Methionine marks this binding site on a DUF3617 domain-containing protein from an unclassified Sphingopyxis. Its flexible, nonpolar side chain recurs along both the helices and the strands, forming a greasy surface with polar residues around it.

The target sequence is: MLAIASSLVLAACGDKAAKDGETASNEPPELRQPGSWGQKIEIVKLEGDDVTPEAKAQMQQMFSMLSGMTVCLTPEAAKQEDMAKNLSDMGSKGENCTFDKKVFSGKTVDFSATCKGDAGKTMKMSATGTSGATAQDITMTILANKADGSKEGEMVMRITAERKGECGPNDITPPAPAAKS

The starting design, a helical minibinder of 71 residues, is: MYTEKELEIREEIKEIVLDIIEKQPQSKKHPEEFLLILKFLFYGFLGSFPIIRMADEVLKEILEEVERRRK

Backbone model:
């Protein structure tokens, strides 16, 4: 047994998921396999008051830049990845959000939150799709509404990610860290 | 610490996001709404470990700069 790799933290969680304990009726979220990952972000819909062609083009430029990157997902980072916690933490950090759905079981992703903005405006953010060991395919919808409930804007994005193999020199990977990350 | 490549990507993201905020009237008025969308995207689904850390810091810096302009 390698004390480091099979270390203390995660082996018990697998056993817990196999029993009828606190999460026995739910599958644990499927973790991504370590390796070199590519991603693609596509704008499926972008509507809104005052969306300018220049801003839309710049958003597409940013998403195209992000879609051109590959990232080395290390074993430690893969074990620490927790989409449910990340999304919950985002919404609970003073954004005045209510969580409508938080389903992260097996490959299934079904998340929704409604956040209140200024003057009675609301923003509903949702994500549905799949995330698994070798691929992710998530549709995000952001719907902004005015105080009277009428639509102010909507963005729909499709995010796909794929494990491409072992990490290589062209992947974005931090150098040996000077501090724990 | 970030590599030089990571710092370049970080600064490019900041420049693009600040420029989007400046050129879109709704985002200029309510930068926190656009930044929330980016947080949602980066925290949940762009699973780059370095980019998630970079994005967290970059979004904070963008918000601080925007808030300094607004006071």
């Amino acid at each position: 047994m390698l004390a480091i790799a099979s270390s203390l933290v995660l082996a018990a969680c697998g056993d817990k998921a196999a029993k009828d304990g606190e999460t026995a009726s739910n599958e644990p979220p499927e973790l991504r396999q370590p390796g070199s990952w590519g991603q693609k972000i596509e704008i499926v819909k972008l509507e809104g008051d005052d969306v300018t062609p220049e801003a839309k083009a710049q958003m597409q430029q940013m998403f195209s830049m992000l879609s051109g990157m590959t990232v080395c997902l290390t074993p430690e980072a893969a074990k620490q990845e927790d989409m449910a916690k990340n999304l919950s933490d985002m919404g609970s950090k003073g954004e005045n959000c209510t969580f409508d759905k938080k389903v992260f079981s097996g490959k299934t992703v079904d998340f929704s939150a409604t956040c209140k903005g200024d003057a009675g405006k609301t923003m509903k953010m949702s994500a549905t799709g799949t995330s698994g060991a070798t691929a992710q395919d998530i549709t995000m919808t952001i719907l902004a509404n005015k105080a009277d409930g009428s639509k102010e804007g909507e963005m729909v994005m499709r995010i796909t990610a794929e494990r491409k193999g072992e990490c290589g020199p062209n992947d974005i990977t931090p150098p040996a860290p000077a501090a724990k990350s | 610490m970030y590599t030089e490549k990571e710092l370049e990507i970080r600064e490019e993201i900041k420049e693009i996001v600040l420029d989007i905020i400046e050129k879109q009237p709704q985002s200029k008025k309510h930068p926190e709404e656009f930044l929330l969308i980016l947080k949602f995207l980066f925290y949940g689904f762009l699973g780059s470990f370095p980019i998630i850390r970079m994005a967290d810091e970059v979004l904070k810096e963008i918000l601080e700069e925007v808030e300094r302009r607004r006071k």

Every structure and every effect on binding here is computed from a model of the complex, and none is measured.

At the start, binder helix 1 lies along the target helix bearing M59, M62 and M65, while binder helix 3 reaches across target L87 and M90 to the strands bearing M125 and M140. Binder helix 4 meets the target loop around P174. Each mutant is made from the best design so far, the incumbent, and is compared with it.

P50I, in binder helix 4, is predicted to be neutral. Proline rests against target I172 and P174, whereas isoleucine meets P174 and P175. One nonpolar contact seems to stand in for another along the same loop, and the starting design remains the incumbent.

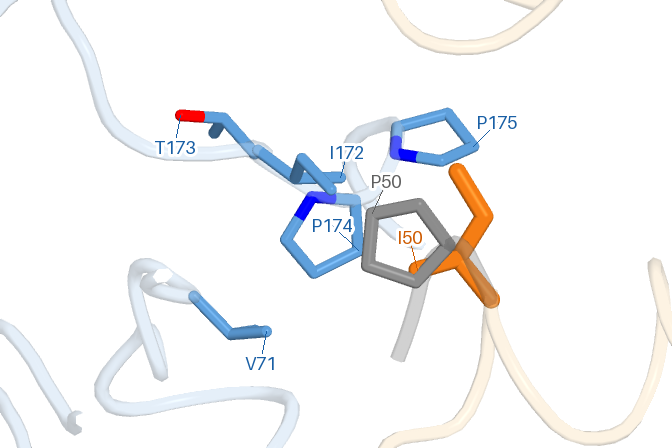
P50I, with the old side chain in gray, the new one in orange, and target residues including I172, P174 and P175 in blue. Throughout, dashed lines are the polar contacts of just the one model drawn; some don't hold up in repeat predictions, and the text doesn't count them.

I13F, in helix 1, comes out ahead in the prediction. Isoleucine reaches only target M65, but phenylalanine spans M62, M65 and L66. Methionine can mold itself against an aromatic face, so the broader ring probably covers this patch more fully. Elsewhere, binder I20 also gains contact with target M62. The mutant becomes the incumbent.

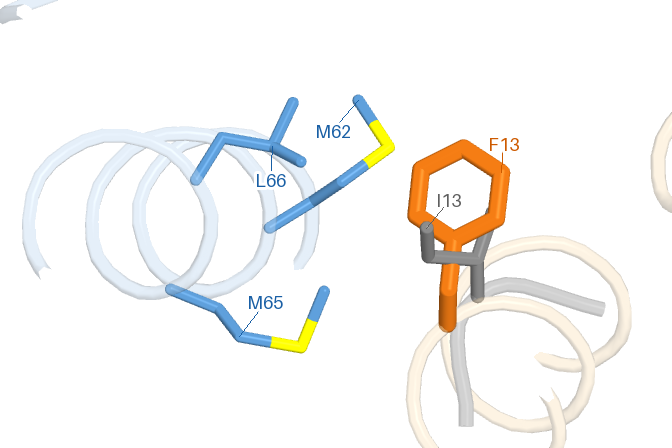
I13F beside target M62, M65 and L66.

With S48K, in the loop before helix 4, predicted affinity falls. Serine only grazes target R32, L73, A77 and E81, and lysine retains just a faint contact with R32. A positive charge near that arginine may be unfavorable, although such light contacts make the explanation tentative. Serine stays.

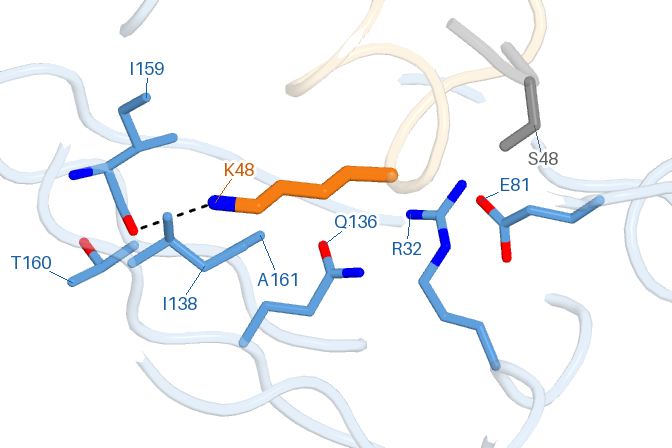
S48K near target R32 and E81, with the old binder superimposed on the new pose.

L41P, in helix 3, is predicted to be deleterious. Leucine lies against target I159, while proline touches M157 instead. Proline has less reach and lacks the amide hydrogen that a helical hydrogen bond requires, so it may disturb both the packing and the helix itself. The mutation is dropped.

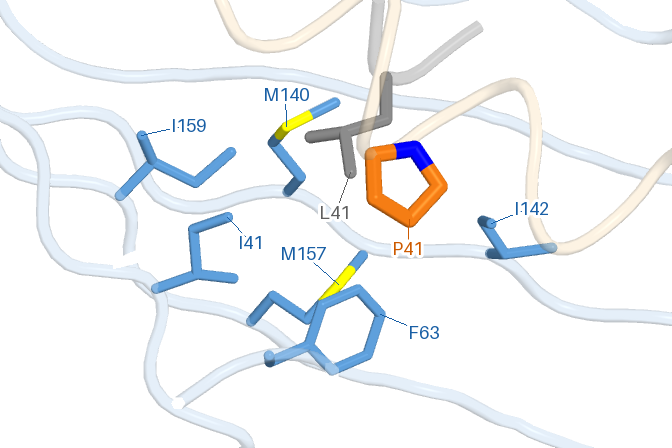
L41P among target F63, M140, M157 and I159.

Y43T, also in helix 3, comes out behind in the prediction. Tyrosine contacts target N86 and M90, and its backbone forms a hydrogen bond to N86. Threonine keeps both neighbors and adds L87, but the hydrogen bond disappears. That loss, or the poorer helix propensity of a beta-branched residue, may explain why tyrosine holds its place.

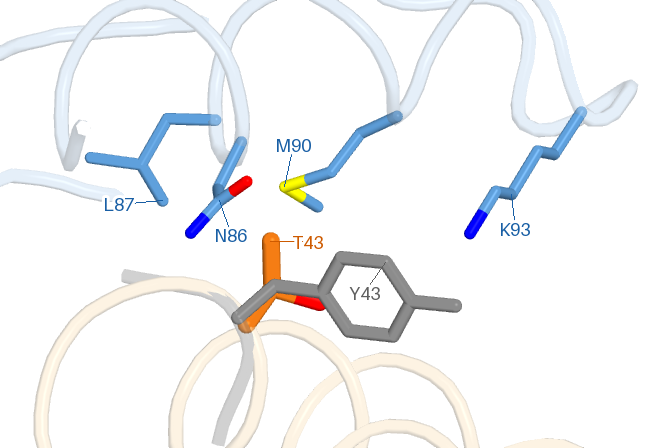
Y43T next to target N86, L87 and M90.

When I20Q in helix 1 is combined with F45H in helix 3, predicted affinity falls. Glutamine at binder position 20 retains target Q58 but gives up M59 and M62. Histidine at position 45 retains target I138 and I159 but gives up F111, A127 and M140. Both mutations put polar groups where there was nonpolar packing, so either could be responsible. Neither is kept.

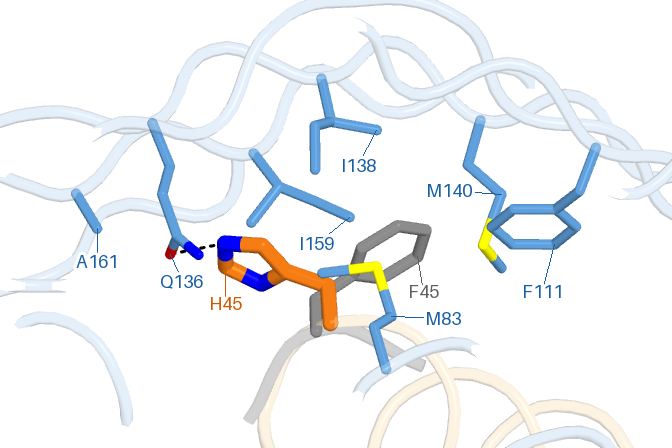
F45H with target F111, I138, M140 and I159.

F34E, in helix 3, is predicted to be damaging. The phenylalanine ring leans on target M59 and M62, whereas glutamate scarcely reaches M59. These methionines offer a carboxylate no compensating charge, and the lost hydrophobic cover is the likely cost. The incumbent is unchanged.

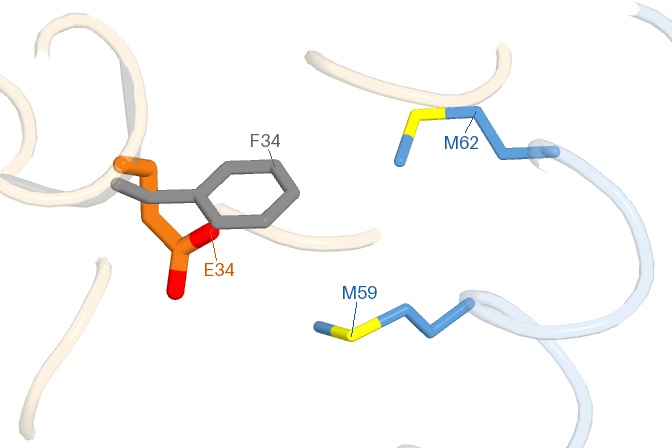
F34E opposite target M59 and M62.

F40E, further along helix 3, comes out far behind in the prediction and is discarded. Phenylalanine sits among target L87, M90, C97, C115, M125 and M140. The mutant cannot be placed reliably on the target, so its contacts are unknown. Burying a charge in such a nonpolar pocket would strip it of water, which plausibly unsettles the whole interface.

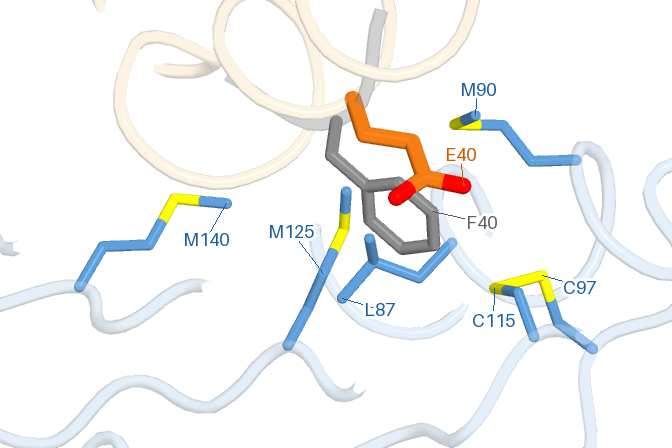
F40E superimposed on the earlier design's pose, among target L87, M90, M125 and M140.

With I20L and G44N together, predicted affinity falls steeply. In the incumbent, binder I20 contacts target Q58, M59 and M62, and binder G44 lies just within reach of target M83 and L87. No dependable arrangement emerges for the mutant. Glycine may permit a close approach that asparagine obstructs, but this pair alone cannot apportion the loss. Both mutations are set aside.

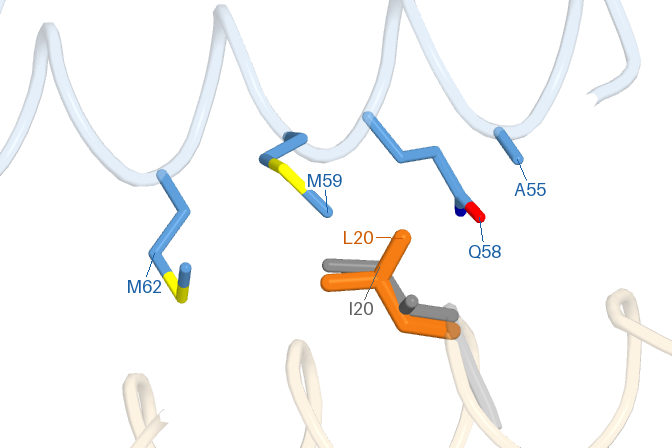
I20L beside target A55, Q58, M59 and M62.

F49P, at the start of helix 4, is predicted to be beneficial. Phenylalanine has no consistent partner on the target, whereas proline rests against Q80. Nearby, binder P50 gains target A77 and binder M54 gains target P174. Proline often suits the first turn of a helix, where its missing amide hydrogen matters little, and its rigidity may help seat this one. The incumbent now carries I13F and F49P.

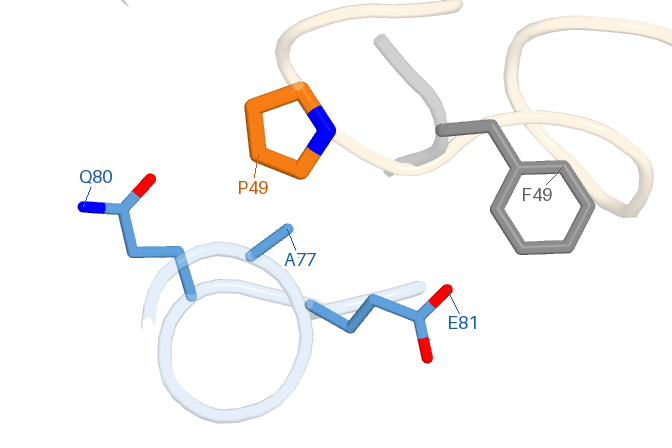
F49P near target A77, Q80 and E81, with the old binder superimposed on the new pose.

E12K with I20L, both in helix 1, leaves predicted affinity about level. Lysine loosens the contact that glutamate makes with target M65, while leucine adds target A55 and M59 to Q58 and M62. The effects may cancel, or both may be small, and neither mutation is adopted. Since leucine is accommodated here, suspicion for the earlier steep fall shifts toward G44N.

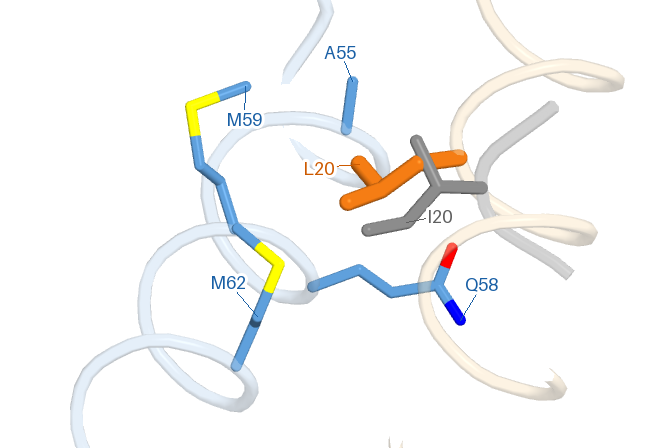
I20L with target A55, Q58, M59 and M62 around it.

I16K in helix 1 and Q26W in helix 2 together come out ahead in the prediction. Lysine keeps the contacts of isoleucine with target M62 and M65, presumably through its hydrocarbon stem. Tryptophan gives up glutamine's hydrogen bond to target E152, but lies against target D50 and forms a backbone-to-backbone hydrogen bond with it. Binder Q24 also gains a hydrogen bond to target T52. Closer engagement of that loop may be the benefit, though neither mutation can be credited alone. Both pass into the incumbent.

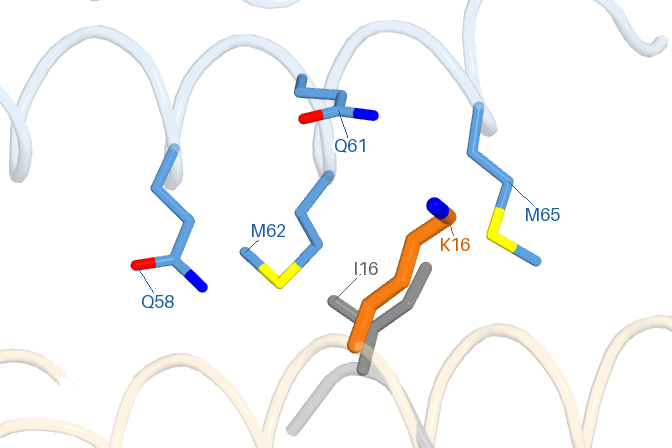
I16K alongside target Q58, Q61, M62 and M65.

Y43N is predicted to be tolerated, without displacing the incumbent. Asparagine no longer packs against target N86, but it preserves the backbone hydrogen bond to that residue and the contact with M90. Set beside threonine, which loses the bond, it suggests that backbone geometry matters more here than the aromatic ring.

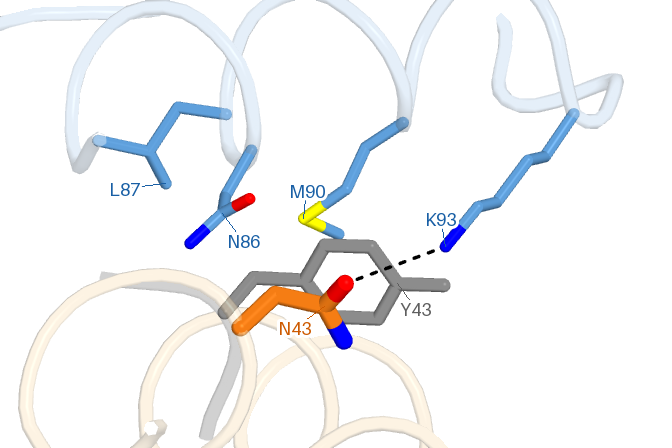
Y43N next to target N86, L87 and M90.

I37L, in helix 3, comes out even in the prediction. Both isomers touch target I142, and leucine exchanges target M123 for M155. Trading one methionine for another with a side chain of equal size apparently changes little, so isoleucine is retained.

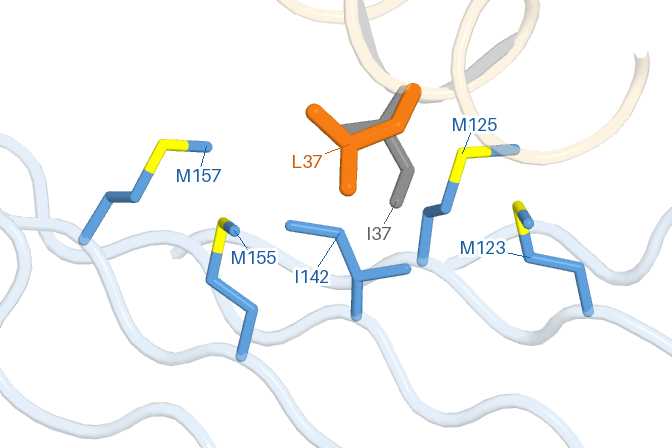
I37L among target M123, I142 and M155.

Predicted affinity hardly moves with F40Y. Tyrosine keeps the ring's contacts with target L87, M90, F111, M125 and M140, loses F99 and C115, and adds a hydrogen bond to the backbone of M125. In contrast to glutamate, it seems to satisfy the pocket by supplying an uncharged ring whose hydroxyl finds a partner. The incumbent keeps phenylalanine.

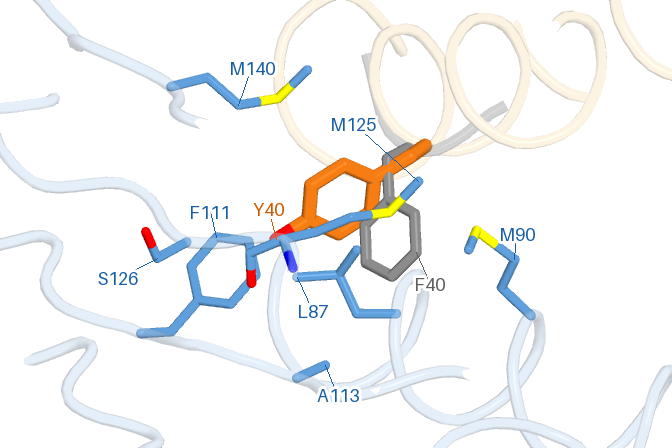
F40Y surrounded by target L87, M90, F111, M125 and M140.

W26K is predicted to be deleterious. Lysine still touches target D50 and forms a salt bridge with target E152, but the backbone bond to D50 is lost, as is the bond from binder Q24 to target T52. A salt bridge competing with water may not repay the looser hold on this loop. The D50 bond alone is an unlikely explanation, since Y43N also loses it with no clear penalty. Tryptophan stays.

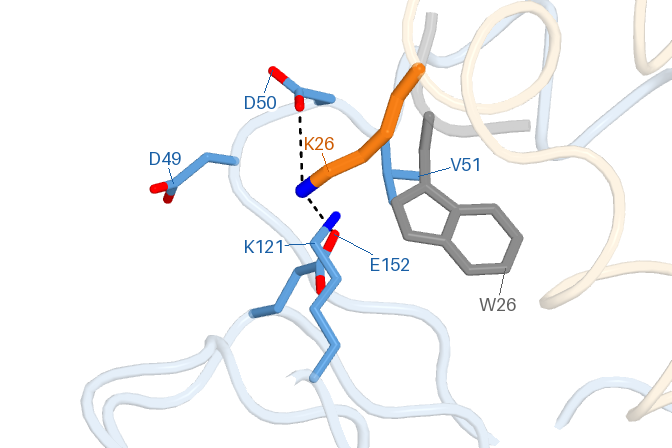
W26K near target D50, K121 and E152.

L41V is predicted to be neutral and is not carried forward. Leucine contacts target I41, F63 and I159, whereas the shorter valine meets M157. Proline also shifts to M157 yet fares worse than leucine, which suggests that its penalty arises in the binder's backbone more than from lost reach.

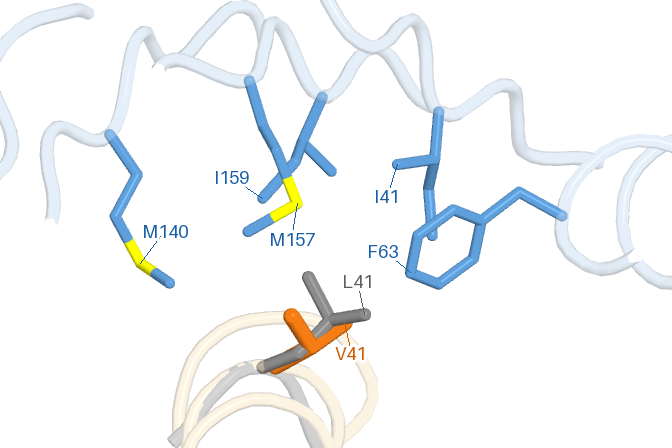
L41V among target I41, F63, M157 and I159.

I20L on its own comes out level in the prediction, so the incumbent stands. Leucine keeps target Q58 and M59 and lets go of M62, which also loses binder F13 but gains binder F34. Either aliphatic residue appears to serve. This strengthens the inference that G44N drives the steep loss in the earlier pair, although that pair is built on a different incumbent.

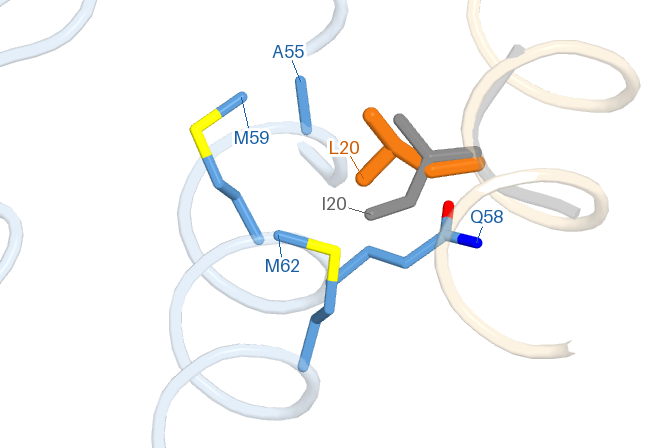
I20L facing target A55, Q58, M59 and M62.

The best design of the series carries I13F, I16K, Q26W and F49P. It comes out far ahead of the start in the prediction, and its interface is modelled with confidence.

Its sequence is: MYTEKELEIREEFKEKVLDIIEKQPWSKKHPEEFLLILKFLFYGFLGSPPIIRMADEVLKEILEEVERRRK

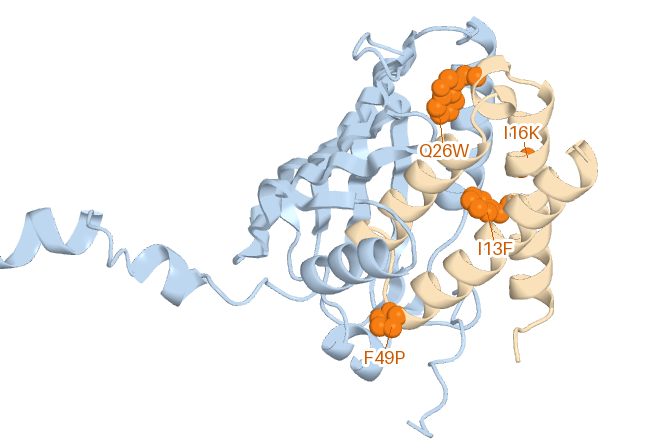
The whole final complex, with the target in pale blue, the binder in pale orange, and side chains that differ from the start as orange spheres.

Against this target, the predictions favor a nonpolar core carried on an unbroken helix 3. Binder position 40 calls for an aromatic ring, phenylalanine or tyrosine, in the pocket around target L87, M90, M125 and M140. Binder positions 37 and 41 accept more than one aliphatic side chain, and position 43 accepts tyrosine or asparagine, both of which keep the backbone bond to target N86. Glycine at 44 and phenylalanine at 45 are best retained, though the evidence for each comes from a double mutant.

Along the target's methionine-rich helix, the predictions favor phenylalanine at binder positions 13 and 34 and isoleucine or leucine at 20. Toward the edges they favor lysine at 16 together with tryptophan at 26, and proline at 49 to begin helix 4. They disfavor glutamate at 34 and especially at 40, lysine at 26 or 48, threonine at 43, and proline within the helix at 41.